Mutating a minibinder against an Actinomycetes MmcQ/YjbR family DNA-binding protein

Target, the MmcQ/YjbR family DNA-binding protein from Actinomycetes: MTEGATPTWSADADAHAQKCLRRVRGICLPFPGAAEKVSHGSPTFYTRKVFAVFGGSLKGDHDAPVARNALLFLPDESEREALVQDDCFFVPAYLGPAGWLGLSFHRVGDVDRVDWDEVAELVEMSYRLTAPVTLIRELDGQAGSTRGR

Starting minibinder: MLTEEEVKKIAEILAEVLKEKGYKAVVKPEPYKGGLIALIIVKDKKGNIDIGEISTISNDPEDAIRWLNFKGNDKEYDEVSEEFIKKLEEYLSQ

The predicted pose of the binder on its target:
């Protein structure tokens, strides 16, 4: 099955995804009020609303590696069209029509070559679109406190 | 774990609450990981789309509403959530 075969999920791909998940946790959990749970089989980060998910699927291919090792996030509507022009981004199954995007880590193959500063910016954008105003004000106070040292 | 019957009912409860608030809401069940996922597809009067989801592999019936954003409207979310949770608890306590 060397030609036309769909790539299988290898132990190396799983190890890479676990390293990516640890980085995603490190980005998501420090946000005010953030918690993690497994939702529909995926690590999910939320306050009362979901703002990030690790792992997703493509329509018609629930096991697609490109979606399995990925961040799902809600972009600002004005940013969405620009983001999807980059090959690392994809429209996930189910949530795509609501504006959600995925950023795949699968094609980068090394956790240290992923642009984690970009990931943090995307997560913050999603958080600010979903979290209650009181938590956003708490986040802004943290940034102002850091700058006022 | 939820049964397929519970997933459909939970989704229908949320859709009913949303319709009472003036949204268009449709429940779309689909096969999912050996069971069922129910999507709650929501459209406001401006045509903005929101999607809730609940599946047979969920541990938390309230997950259905956690995916809805209401364009960041906290008050609208709280009002829908309070009524949804009330009706959900009535169903589960039968």
């Amino acid at each position: 099955m060397t030609e036309g075969a769909t790539p299988t999920w290898s132990a190396d791909a799983d190890a890479h995804a676990q390293k990516c998940l640890r980085r995603v946790r490190g980005i998501c959990l420090p946000f005010p009020g953030a918690a993690e749970k497994v939702s529909h089989g995926s690590p999910t980060f939320y306050t009362r609303k979901v703002f990030a998910v690790f792992g997703g699927s493509l329509k018609g291919d629930h096991d697609a590696p490109v979606a399995r090792n990925a961040l799902l996030f809600l972009p600002d509507e004005s940013e969405r069209e620009a983001l999807v022009q980059d090959d690392c981004f994809f429209v996930p199954a189910y949530l795509g029509p609501a504006g959600w995007l995925g950023l795949s880590f699968h094609r980068v193959g090394d956790v240290d070559r992923v642009d984690w500063d970009e990931v943090a910016e995307l997560v913050e954008m999603s958080y600010r679109l979903t979290a209650p105003v009181t938590l956003i004000r708490e986040l802004d106070g943290q940034a102002g406190s850091t700058r006022g040292r | 774990m939820l049964t397929e019957e519970e997933v459909k009912k939970i989704a229908e409860i949320l859709a009913e609450v949303l319709k009472e608030k003036g949204y268009k809401a449709v429940v779309k069940p689909e096969p999912y990981k050996g069971g069922l996922i129910a999507l709650i597809i929501v459209k406001d009067k401006k045509g903005n789309i929101d999607i809730g989801e609940i599946s047979t592999i969920s541990n938390d019936p309230e997950d259905a509403i956690r995916w809805l954003n209401f364009k960041g409207n906290d008050k609208e979310y709280d009002e829908v959530s309070e009524e949804f949770i009330k009706k959900l608890e009535e169903y589960l306590s039968q």

All structures and rankings here come from computational prediction, and none has been measured in an experiment.

1. I51G ranks far lower than the starting design, which remains the template (the best design so far, on which each variant is built). On the binder's third strand, I51 rests against target P97 and A98, whereas glycine only grazes A98. These small nonpolar target residues appear to need a hydrophobic side chain lying over them.

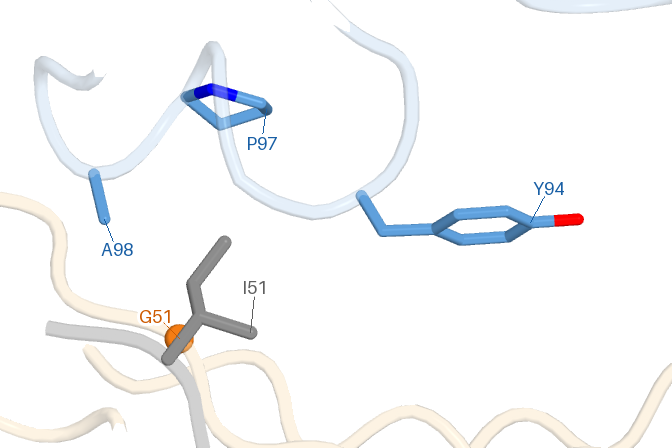
I51G beside target Y94, P97 and A98, with the old side chain in gray, the new residue in orange and the target's residues in blue. In every panel, a dashed line is a polar contact in that particular model; the text follows the consensus of the predictions, so the two can differ.

2. Y32W/D50Y/K71R ranks lower than the template. In a binder loop, W32 adds contact with target Y94 but lacks the tyrosine's hydrogen bond to the target H40 backbone. Binder position 50 stays peripheral. R71 trades a salt bridge with target E77 for contact with target L74, and nearby binder N69 loses hydrogen bonds to target K49 and L129. The polar losses may outweigh the added packing.

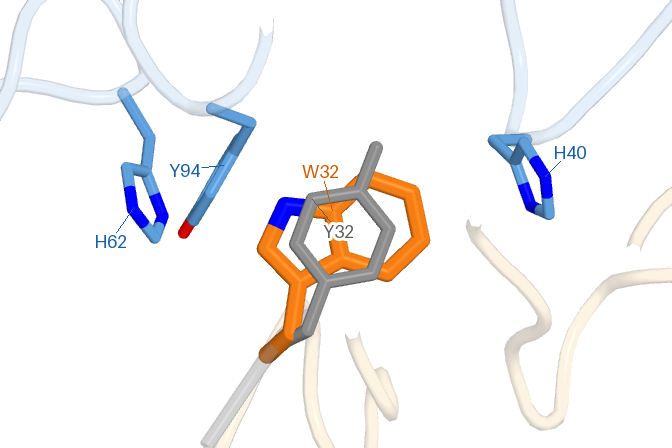
Y32W with target H40, H62 and Y94.

3. Y32F/I57R ranks higher and becomes the template. Both mutations sit in binder loops. F32 gives up the hydrogen bond to the target H40 backbone, but its ring now lies against target Y94 as well as H40. R57 leans on target H40, as the isoleucine did. Broader aromatic packing is a plausible reason for the gain, though neither mutation is tested alone.

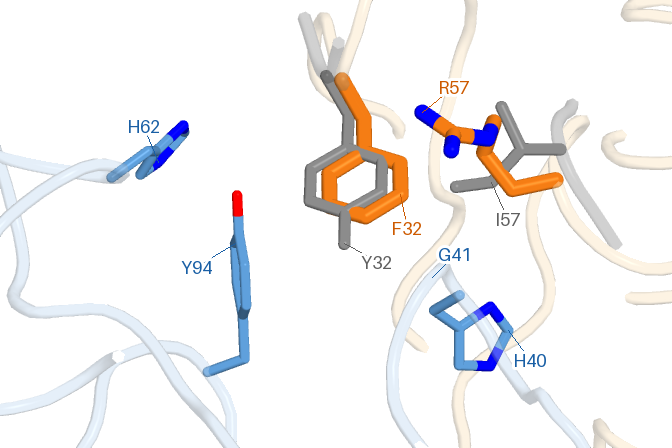
Y32F and I57R near target H40, G41, H62 and Y94.

4. With R66E/N69E/Y77F, the design ranks far lower. On the binder's second helix, E66 turns a like-charge encounter with target K37 into a salt bridge, but lets go of target Y46 and the R48 backbone. Binder E69 loses the asparagine's hydrogen bonds to target K49 and L129, keeping only its own backbone bond to K49, while F77 packs as before. Binder D60 also loses its salt bridge to target K37, so the new charge pair may merely replace an existing one.

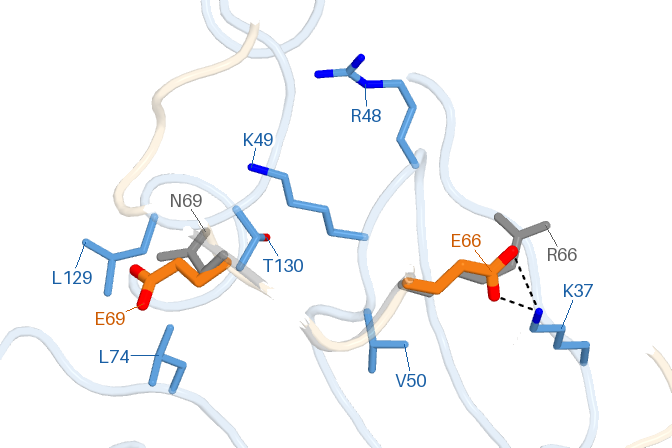
R66E and N69E among target K37, R48, K49, V50 and L129.

5. L39I/I54V/L68N ranks far below the template. Beforehand, L39 on the binder's second strand contacts target Y94, while binder I54 and L68 only skim target H40 and K49, respectively. The variant cannot be placed reliably on the target, so there are no new contacts to explain the drop.

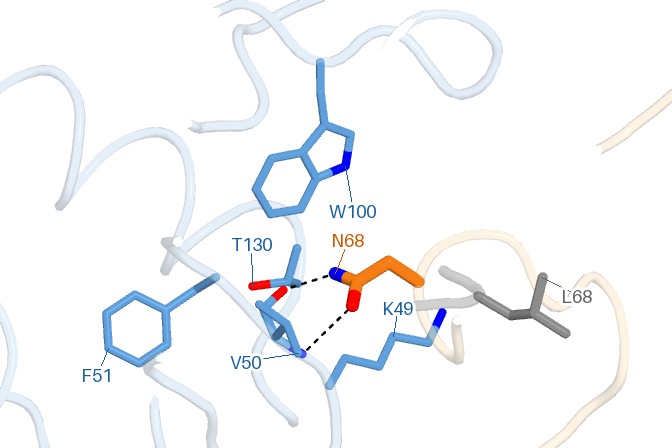
L68N with target K49, V50, F51, W100 and T130.

6. For I51L/G72F/D74L, the rank is far lower. Its position on the target is too uncertain to interpret. In the template, binder I51 covers target P97 and A98, and G72 sits close to target K49 and L129. D74, on the binder's third helix, pairs with target R48 and hydrogen bonds to the target V133 backbone. Removing that charge or crowding the glycine's loop could each be responsible.

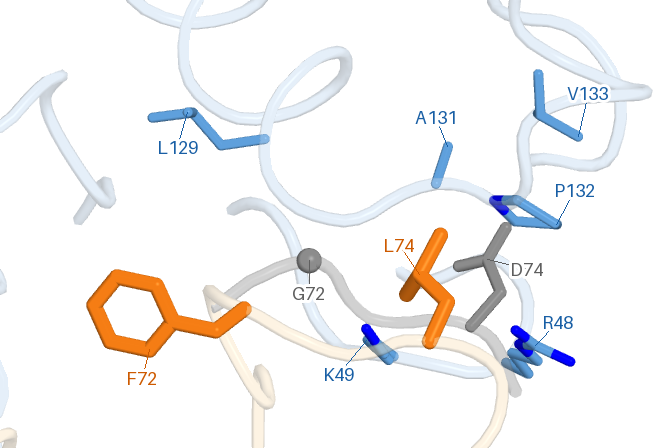
D74L and G72F, overlaid on the template's pose, near target R48, K49, L129, P132 and V133.

7. W67F ranks higher and is carried forward. From the binder's second helix, phenylalanine contacts target H40, V50, V53 and L95, just as tryptophan did. Elsewhere, binder N69 gains contact with target T130, and binder R66 loses its hydrogen bond to the target R48 backbone. This mutation stands alone and earns the credit, perhaps because the smaller ring fits this largely hydrophobic pocket more comfortably.

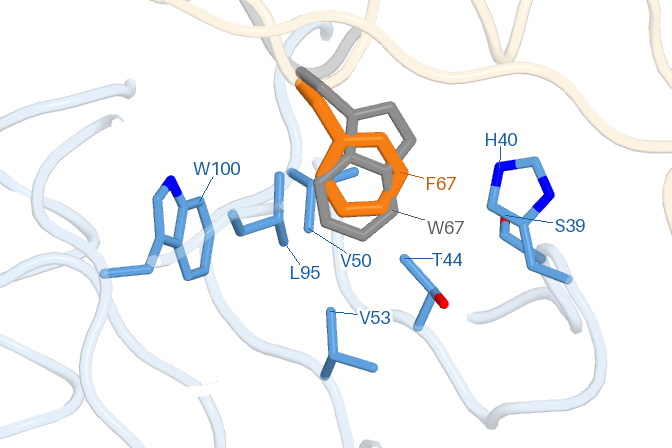
W67F among target S39, H40, V50, V53 and L95.

8. I37K/D74N ranks much lower than the new template. On the binder's second strand, position 37 moves from target Y94 to target H40, and binder F32 loses Y94 too. Binder N74 hydrogen bonds to target K49 but gives up the aspartate's salt bridge with target R48 and its contacts with target P132 and V133. Both hydrophobic packing and charge pairing suffer, and their shares of the loss cannot be separated.

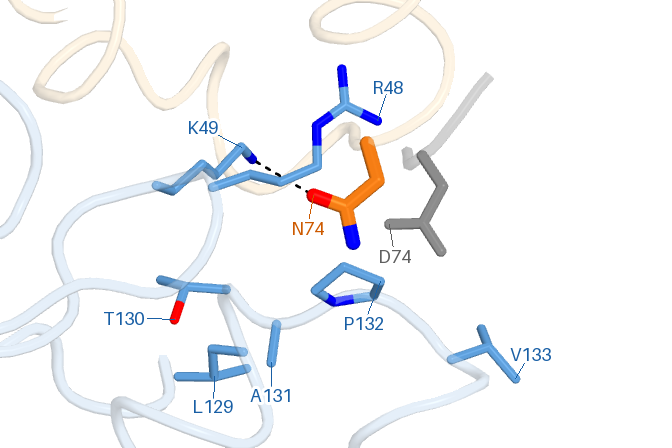
D74N beside target R48, K49, P132 and V133.

9. The variant E30R/N69A/G72A ranks far lower. Binder positions 30 and 72 lose contacts that were only marginal. A69 retains its backbone hydrogen bond to target K49, but a methyl group cannot replace the amide's bonds to target K49 and L129 or its contact with T130. Binder K71 also parts from target E77. The likeliest reading is that this binder loop depends on its polar network.

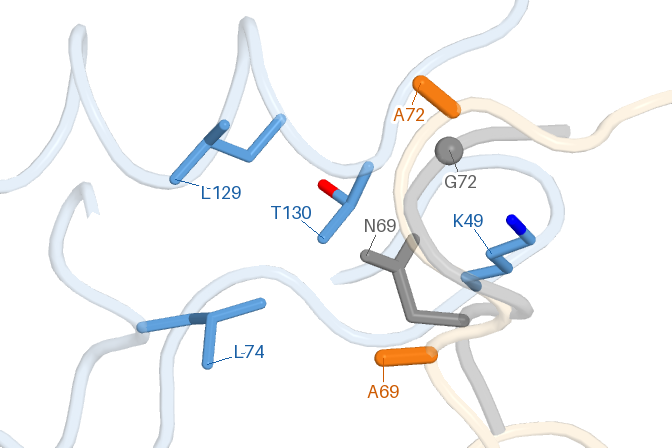
N69A and G72A with target K49, L74, L129 and T130.

10. I49V/F67Y ranks about level with the template, which is retained. Either side chain at binder position 49 merely brushes target P97 and A98. Y67 adds a hydrogen bond to target S39 and keeps target H40, V50 and L95, but loses V53. The pocket seems to tolerate a hydroxyl without any evident net benefit.

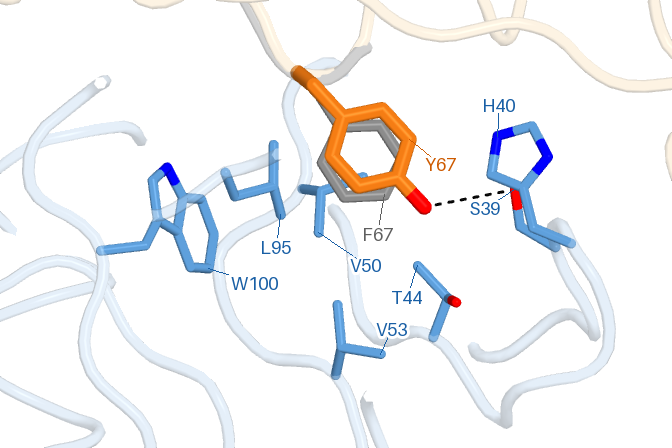
F67Y among target S39, H40, V50, V53 and L95.

11. D63H ranks lower. The aspartate on the binder's second helix forms a salt bridge with target K37. Histidine instead hydrogen bonds to target S39 and lies against S39 and H40, while binder E53 loses its backbone bond to that same H40. Even with contacts gained elsewhere, the exchange is unfavorable, which suggests that a negative charge facing target K37 matters more than extra packing.

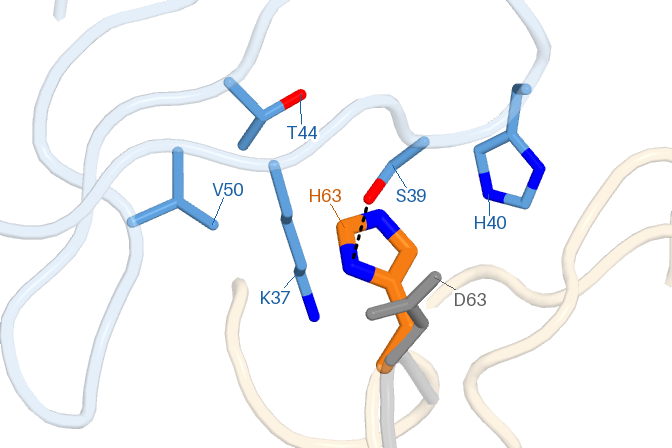
D63H near target K37, S39 and H40.

12. I51D/I54Y, both on the binder's third strand, ranks far lower. D51 still meets target A98 but no longer P97, and Y54 hardly reaches target H40. Farther away, binder N69 loses target L129 and T130, and binder D74 loses target P132. A carboxylate is a poor match for a nonpolar patch, so I51D is a natural suspect given I51G, although the tyrosine may contribute.

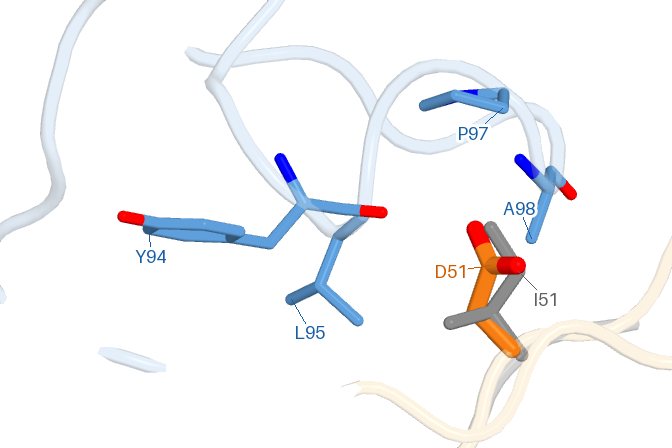
I51D beside target Y94, L95, P97 and A98.

13. With L39F/D50E, the rank is lower. Binder F39 contacts target Y94 as leucine did, and E50 stays on the fringe of target A98. However, binder F32 and I37 both lose target Y94, and binder I51 loses target A98. The larger ring may keep its neighbors from settling onto the target.

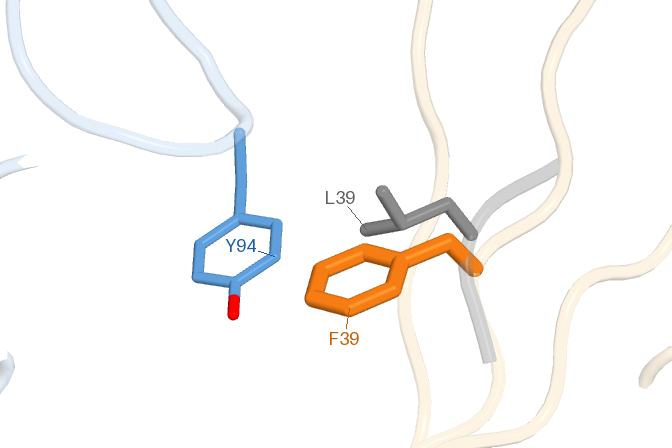
L39F next to target Y94.

14. L39W/K71N ranks below the template. Binder W39 holds on to target Y94 while binder F32 and I37 lose it, repeating the pattern seen with phenylalanine. Neutral N71 cannot form the lysine's salt bridge with target E77 and finds no lasting partner. Crowding at the tyrosine, the missing charge pair, or both could account for the result.

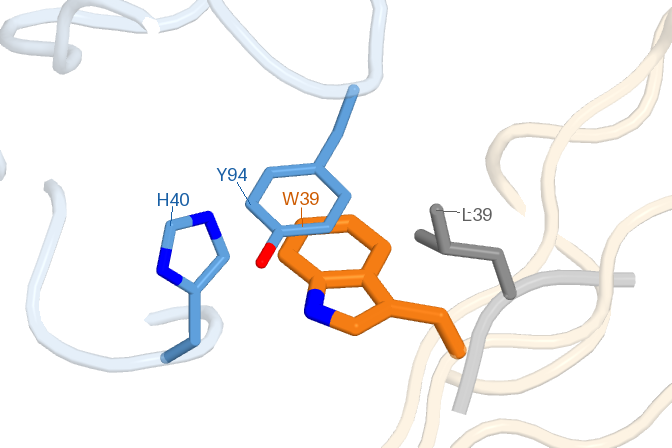
L39W with target H40 and Y94.

15. E53Q/I54S/F70L ranks higher, and all three mutations enter the template. On the binder's third strand, Q53 keeps the backbone hydrogen bond to target H40 and the packing against target H40 and L95. Binder position 54 remains marginal, and 70 has no stable target contact. Elsewhere, binder I49 reaches target P97 and binder R57 gains a backbone-to-backbone bond with target H40, while binder F67 loses target V53 and D74 loses target P132 and V133. The binder may sit a little differently, but the mutated residues' own contacts do not explain the gain.

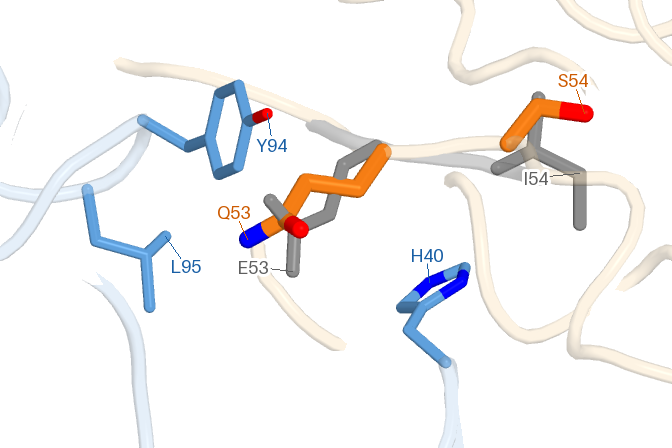
E53Q and I54S near target H40, Y94 and L95.

16. E30L leaves the rank essentially unchanged and is not kept. On the binder's first strand, leucine settles against target Y94, which the glutamate only grazed. Binder F32, I37 and L39 already surround that ring, so further hydrophobic contact may have little to add.

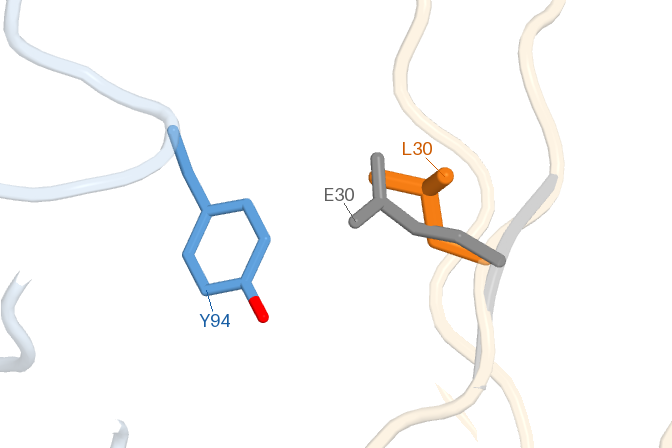
E30L next to target Y94.

17. F32I/I51R/F67M ranks far lower. Binder I32 loses target H40 and scarcely reaches Y94. Binder M67 keeps target V50 and L95 and adds W100, but leaves S39 and H40. R51 still covers target P97 and A98 and adds a hydrogen bond to the target Y94 backbone. With binder R57's backbone bond to target H40 also gone, loss of aromatic packing around that histidine is a plausible cause, as is the new charge on a nonpolar patch.

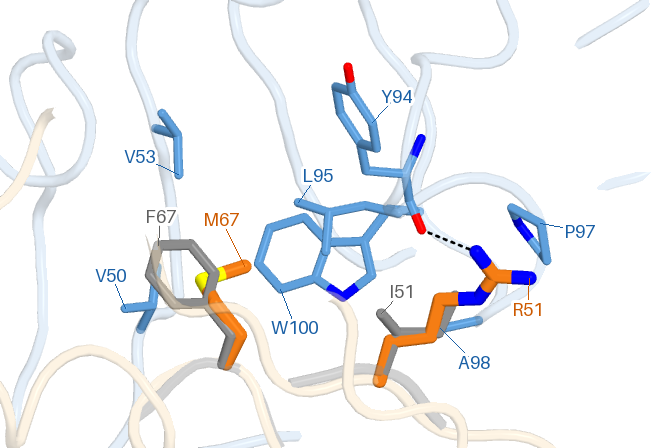
F67M and I51R among target V50, Y94, L95, P97, A98 and W100.

18. E30V/Q53Y/N69W ranks lower than the template. Binder V30 stays peripheral, and Y53 adds contact with target Y94. Binder W69 spreads over target L74, L129 and T130 and still bonds to the L129 backbone, but lacks the asparagine's side-chain bond to target K49. Binder F32 also slips off target H40. The added bulk may disturb more useful contacts than it supplies.

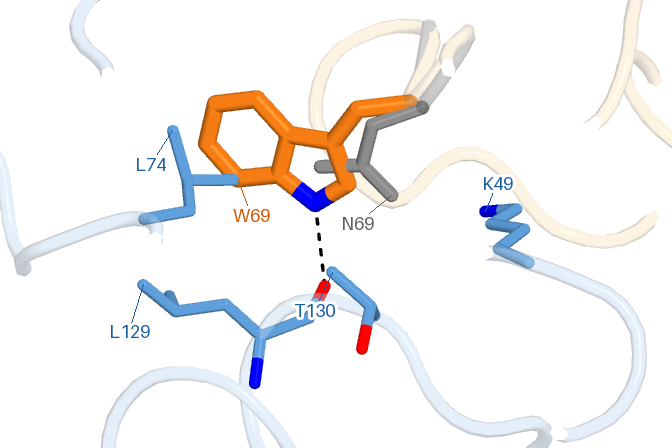
N69W with target K49, L74, L129 and T130.

The best design overall is variant 15, which carries Y32F/E53Q/I54S/I57R/W67F/F70L. It ranks far higher than the starting design, and its interface is predicted with confidence.

Final sequence: MLTEEEVKKIAEILAEVLKEKGYKAVVKPEPFKGGLIALIIVKDKKGNIDIGQSSTRSNDPEDAIRFLNLKGNDKEYDEVSEEFIKKLEEYLSQ

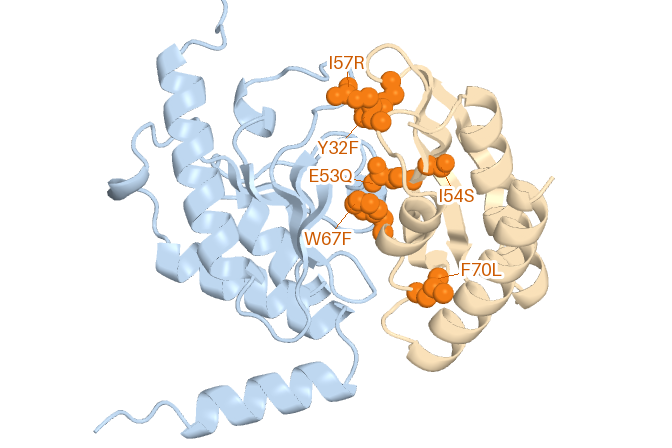
The whole final complex, with the target in pale blue, the binder in pale orange and the side chains that differ from the start as orange spheres.

The predictions favor a binder that covers the target's nonpolar and aromatic residues with side chains of fitting size. The clearest evidence comes from single mutations. Binder position 51 strongly prefers isoleucine to glycine over target P97 and A98, and position 67 prefers phenylalanine to tryptophan beside target H40, V50 and L95. Around target Y94, the favored binder set is F32, I37 and L39. Target H40 is enclosed by binder F32 and F67, with hydrogen bonds from S55 and the backbones of Q53 and R57.

Around that packing, the predictions favor complementary charges: binder D60 and D63 facing target K37, binder D74 and D78 facing target R48, and binder K71 facing target E77. Asparagine suits binder position 69, where it links target K49 to the target L129 backbone.

The changes to avoid, mostly inferred from combined mutations, are glycine or a charge at binder position 51, large rings at 39, nonaromatic residues at 32 and 67, and replacement of D63, N69, K71 or D74. A new contact tends not to improve predicted binding when it displaces these existing ones.